# Redesigning a minibinder for an Lrp/AsnC regulator

The target is an Lrp/AsnC family transcriptional regulator from unclassified Candidatus Bathyarchaeota.

Target sequence: MKVSVYILIQTKIGEAWNVAKKVIEMKGVKMAHAVTGIYDVIAYAELDTLEEIKNLITELHTLKGVEKTHTAVSF

Starting binder: SLAEELADLMLTAARNGSEVIILPAGMSGAMLREMRRALRRANREMVREGLITQEQADEYARQFEEQVRNQ

This is the structural model for those sequences.
Amino acid sequence: MKVSVYILIQTKIGEAWNVAKKVIEMKGVKMAHAVTGIYDVIAYAELDTLEEIKNLITELHTLKGVEKTHTAVSF
Amino acid sequence: SLAEELADLMLTAARNGSEVIILPAGMSGAMLREMRRALRRANREMVREGLITQEQADEYARQFEEQVRNQ
Repeated sequence: MKVSVYILIQTKIGEAWNVAKKVIEMKGVKMAHAVTGIYDVIAYAELDTLEEIKNLITELHTLKGVEKTHTAVSF
Repeated sequence: SLAEELADLMLTAARNGSEVIILPAGMSGAMLREMRRALRRANREMVREGLITQEQADEYARQFEEQVRNQ
């Protein structure tokens, strides 16, 4: 079952583009963009299981410069 | 169960400083019951671990039900 995942990321100053470039390479990620506003990166992913989403979130927080993430999950 | 897996996801996210919300749009009544169970479990665990306050847990529950009504 495909699960839609919408990800908003806050990064350290100057890290948004580097984070976006790394996020786009993660499993299931279809889009990742550095943006302006209260968030610094917006991403969209499609994954098959909740375990995969858990792994994605864990991996996001291993990236240099990632401070906080907010994730919306839609089935 | 789906509720246990989803609660574990939400708890794992909270331990990483992440917030996970569930979008209820288009869910069946059975799925909504599972999501409510997951939210209650996750909220209890997050409060117990000091990751959120009881007030924040109550707000998450209220927001979910508001989204269900607004579809």

Every structure and binding effect here is computed rather than measured.

## The first helix and the strand

The starting design is our first reference. We begin with L6F and A13M in its first helix, where L6 rests against target L50 and F75, and A13 against target I57. With these swaps, predicted binding is much poorer. No reliable pose emerges; perhaps one or both larger side chains crowd the helix off the target.

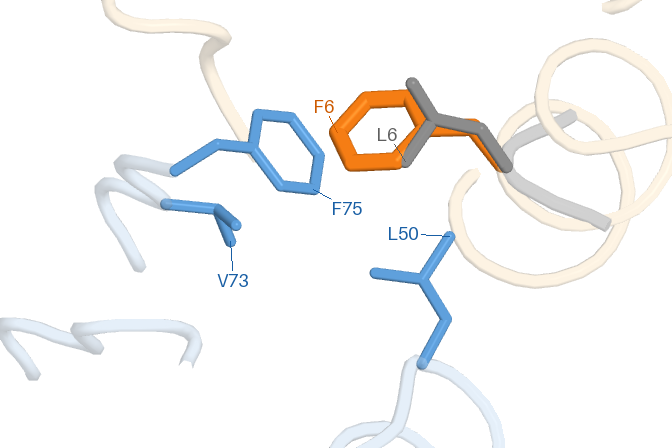
L6F beside target L50, V73 and F75, with the old side chain gray, the new one orange and target residues blue. Here and below, any dashes link polar atoms that lie close in one sampled model; the text counts only contacts that most of the models share.

Next come S18N and L23V in the binder's strand. S18 touches target H61 and hydrogen-bonds to T69, while L23 contacts target Y6 and A72 through S74. The prediction is weaker binding than the reference. The pose is uncertain, leaving no contacts to explain why.

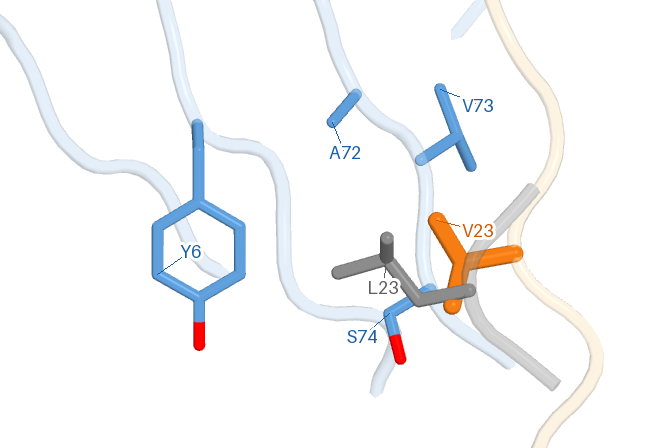
L23V beside target Y6, A72, V73 and S74.

Another variant combines I21L, L23F and A38L. I21 and L23 pair with the target's strand through their backbones and touch its A72; A38, in the second helix, has no steady target contact. The predicted effect is strongly negative. Without a dependable pose, the cause stays unclear.

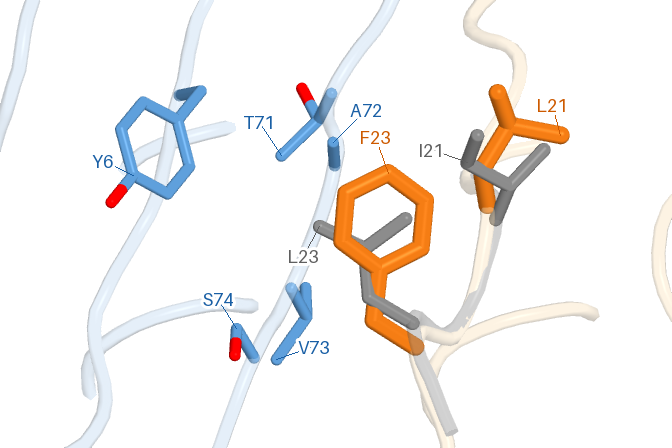
L23F and I21L beside target Y6 and T71 through S74.

L9Q and I21F change a leucine lying against target I53 and K54 and the isoleucine over target A72. Introduced together, they are a large predicted setback. The binder finds no convincing placement, possibly because polar glutamine suits the greasy patch around target I53 poorly.

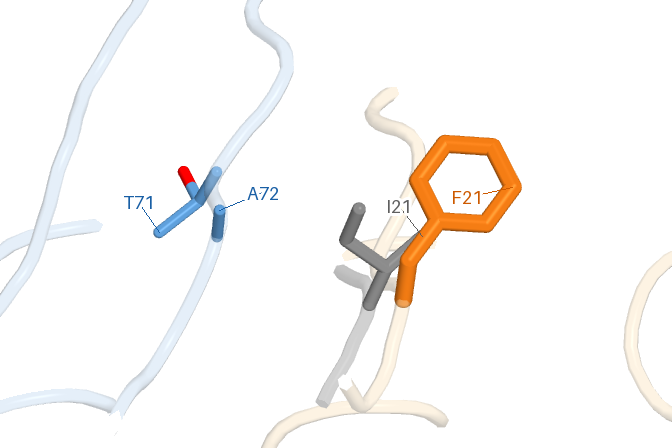
I21F near target T71 and A72, with the variant laid onto the earlier design's pose.

V20M and L23F enlarge two strand residues. V20 only grazes target I57, T71 and V73, while L23 reaches target Y6 and A72 through S74. The pair is predicted to be a wash. M20 now presses on target V73, whereas F23 keeps its backbone bond but packs only against target A72, so gain and loss may cancel.

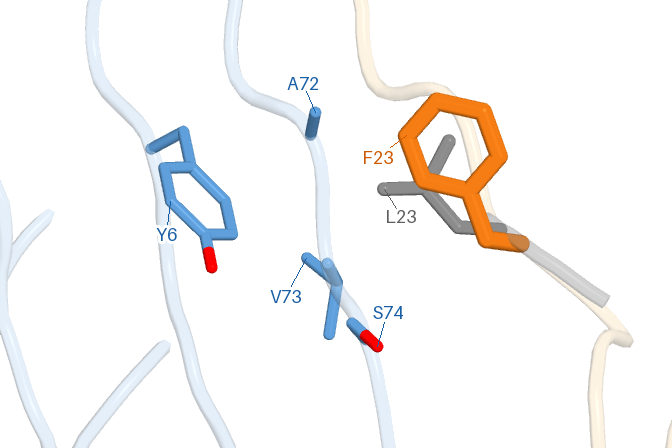
L23F beside target Y6, A72, V73 and S74.

D8L, I21F and I22L come next. D8 forms a salt bridge with target K54, and the isoleucines touch target A72 and F75, respectively. Edited this way, the binder is expected to bind less strongly. F21 shifts to target H70, the salt bridge disappears and L22 loses target F75; either loss could contribute.

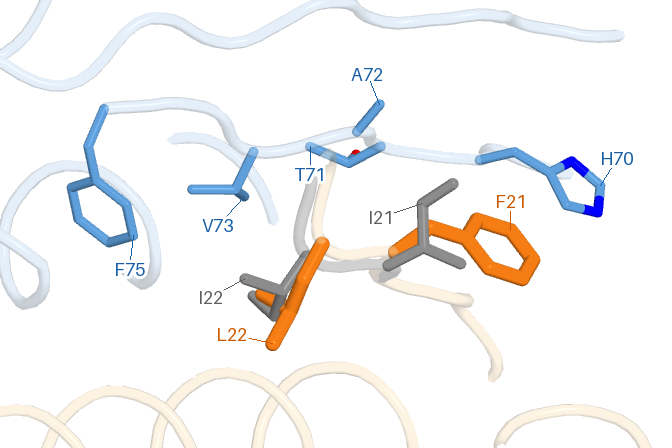
I21F and I22L beside target H70 through V73 and F75.

L9W and M27V alter the leucine on target I53 and K54 and a loop methionine on target F75. If both are made, modelled binding is far poorer. No trustworthy pose forms. With the L9Q variant, this hints that position 9 needs a moderately sized hydrophobic residue, though neither swap is tested alone.

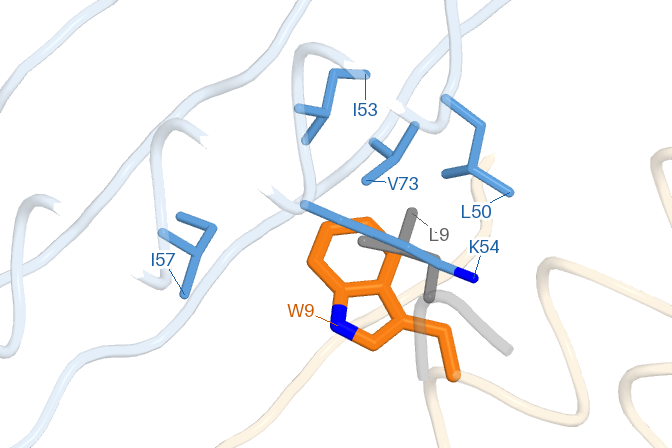
L9W among target L50, I53, K54, I57 and V73.

## The ends of the strand

Still working from the starting design, we try N16Q, S18N and V20M. N16 and S18 touch target H61, S18 bonds to target T69, and V20 makes only glancing contact. The prediction is greatly improved binding, and this becomes the reference.

Q16 hydrogen-bonds to target T58, N18 bonds to target T69 and T71 while touching I57, and M20 meets target V73. Binder G17 gains a backbone bond to target T69, although D8 and T12 lose target K54. The longer side chains plausibly reach partners the shorter ones miss, but the credit belongs to the trio.

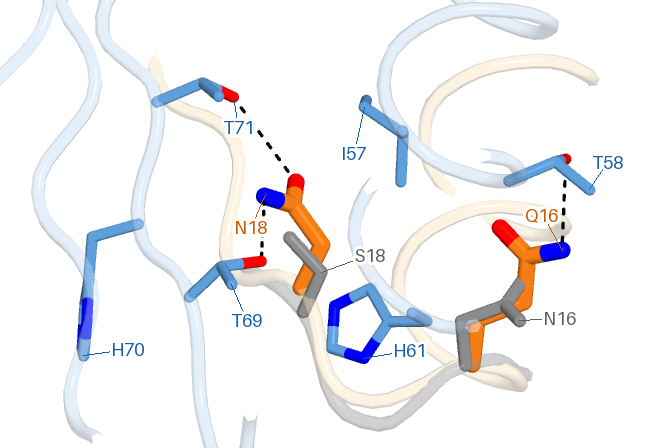
S18N and N16Q beside target I57, T58, H61, T69 and T71.

A25K and Y60R add positive charge in the loop after the strand and in the third helix, where neither old residue steadily touches the target. The predicted effect is positive, and both carry forward. Neither new residue makes steady contact either, so the contacts leave this gain unexplained.

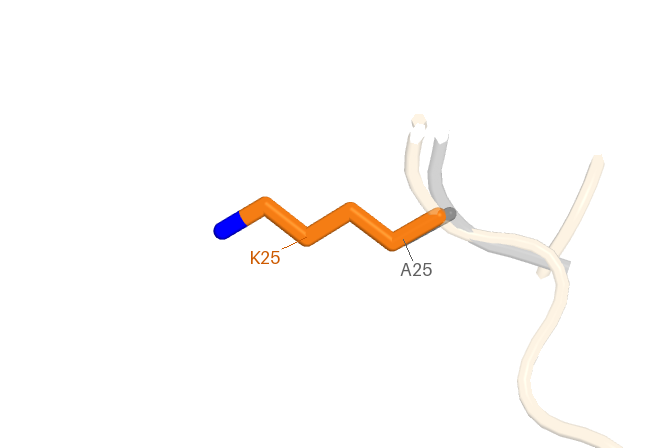
A25K, with no target residue close enough to draw.

G17Q, N18T and I21L follow. G17 bonds to target T69, N18 to target T69 and T71, and I21 covers target A72. In this binder, they are a major predicted setback. Backbone pairing survives, but T18 trades the bond to target T71 for one to H61, and binder Q16 stops packing against that histidine. Losing glycine may also strain the loop.

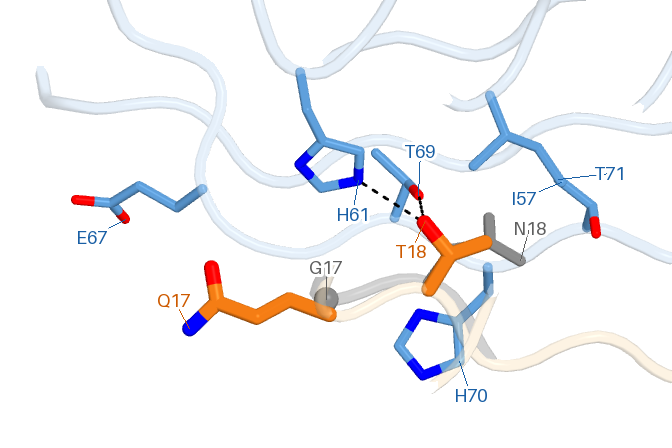
N18T and G17Q near target I57, H61, E67, T69 and T71.

L23V and M27Q change the leucine spanning target Y6 and A72 through S74, and the methionine on target F75. They are a predicted improvement and join the reference.

V23 adds backbone bonds to target S74 and F75, K25 and Q27 both bond to the backbone of target F75, and binder D8 regains its salt bridge. Some packing is lost elsewhere, but the longer pairing probably outweighs it. L23V also appeared in a losing variant, so its context seems to matter.

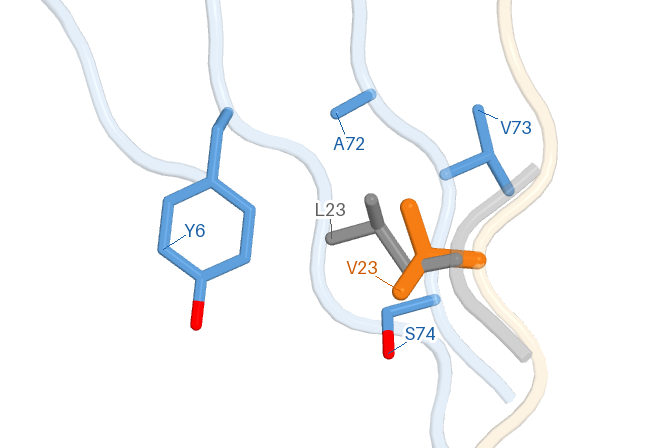
L23V beside target Y6, A72, V73 and S74.

## The strand and its neighbors

T12W and I21Y put aromatic rings where threonine touches target K54 and isoleucine touches target A72. So edited, the binder is expected to hold less strongly. W12 adds contact with target I57, but Y21 loses target A72, and binder D8 and Q16 lose their bonds to target K54 and T58. The bulky tryptophan may displace its helix neighbors.

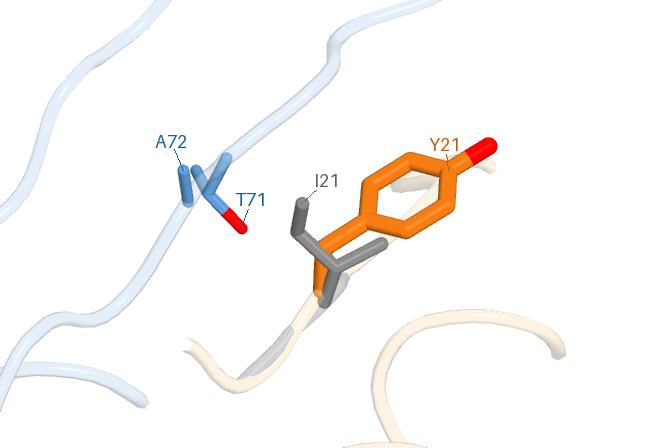
I21Y beside target T71 and A72.

P24L and K25F sit by target F75, which P24 brushes and K25 both leans on and bonds with. With these swaps, predicted binding is much poorer. Neither replacement keeps steady contact, and V23 loses its bonds to target S74 and F75. Proline may have been shaping the backbone for that pairing.

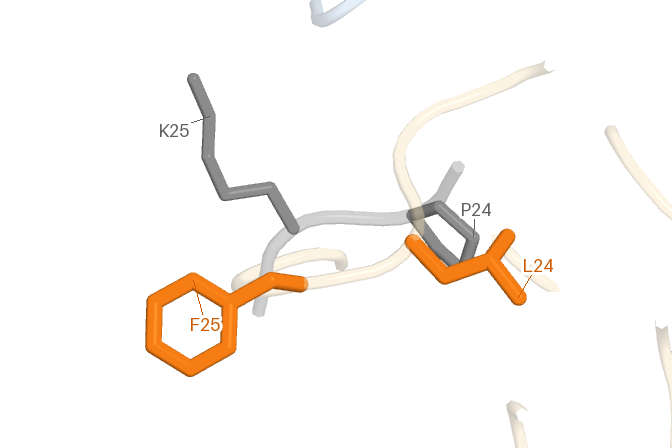
K25F and P24L, with the old binder laid onto the new pose and no target residue close enough to draw.

L2I and I21F change a leucine that skims target L50 and, again, the isoleucine on target A72. Predicted binding is about unchanged, so the reference stays. I2 has no steady contact, and F21 loses target A72 but retains its backbone bonds, suggesting these matter more here than side-chain packing.

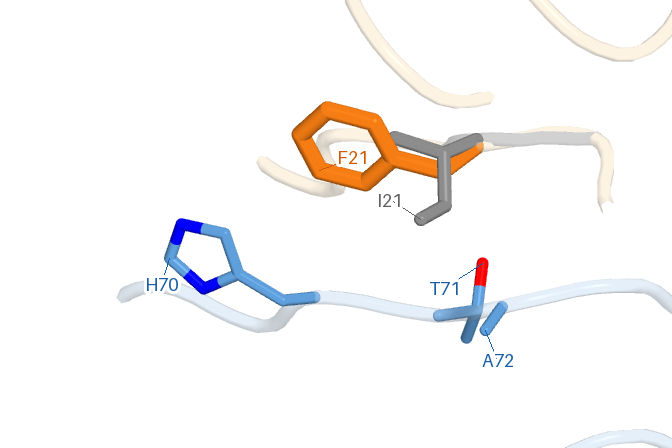
I21F beside target H70, T71 and A72.

E19L, I21V and I22L rework the strand's middle. E19 and I21 pair with the target backbone, E19 also hydrogen-bonds to target H70, and I22 lightly touches target V73 and F75. The computed effect is strongly negative, with no reliable pose. Leucine cannot replace glutamate's side-chain hydrogen bond, which is one possible cause.

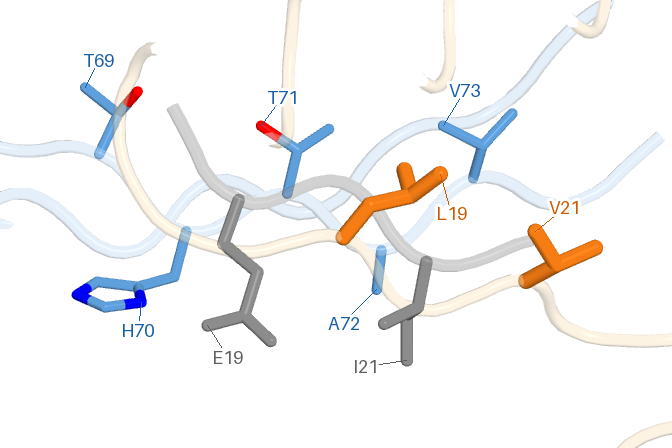
E19L and I21V along target T69 through V73.

I22L and M31G replace two residues that graze target F75, one in the strand and one in the second helix. They are a predicted setback. Neither replacement touches that residue, V23 loses its bond to target S74, and binder D8 loses its salt bridge. Glycine may loosen the helix, though I22L appears only in losing variants and could share the blame.

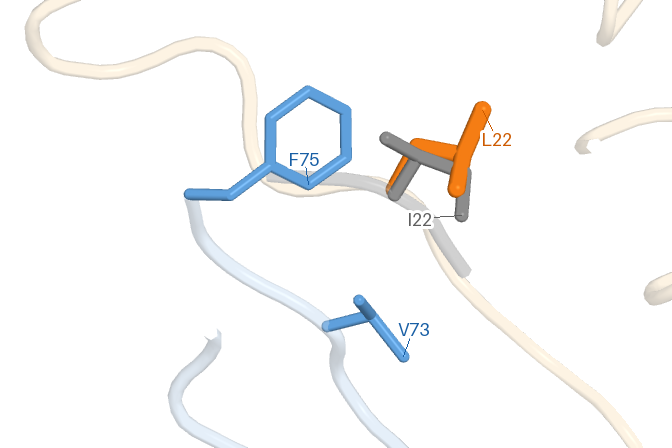
I22L beside target V73 and F75.

## What this target wants

The best design carries N16Q, S18N, V20M, L23V, A25K, M27Q and Y60R. It is predicted to bind far better than the start, with a confidently modelled interface.

Final binder: SLAEELADLMLTAARQGNEMIIVPKGQSGAMLREMRRALRRANREMVREGLITQEQADERARQFEEQVRNQ

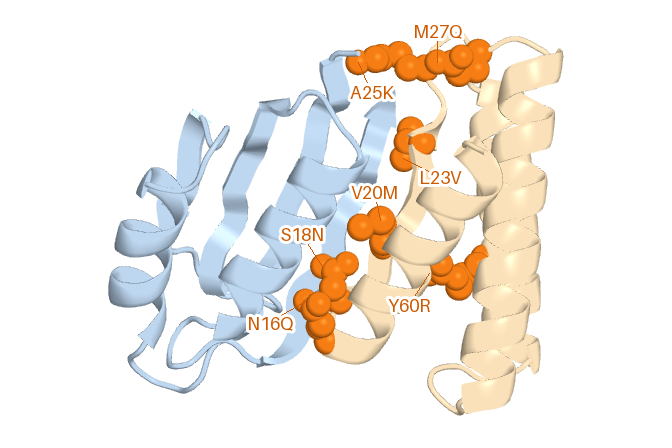
The final complex, with the target pale blue, the binder pale orange and side chains that differ from the start as orange spheres.

The predictions favor backbone pairing that runs from binder G17 to K25, along target T69 to F75. At one end, they favor polar Q16 and N18 for the target's threonines, with E19 bonding to target H70 and hydrophobic M20 on target V73. At the other, they favor compact V23 together with Q27, whose amide can bond to the backbone of target F75. On the first helix, L6 and L9 cover the hydrophobic patch at target L50 and I53, while acidic D8 meets target K54.

Most swaps are only tested in groups, so the warnings are tentative. Predictions worsen in variants that add bulk at binder positions 6, 9, 12 or 13, make position 9 polar, put leucine at 8, 19 or 22, or replace G17, P24 or M31. Phenylalanine can be tolerated at 21 or 23, but no variant that adds an aromatic ring improves predicted binding.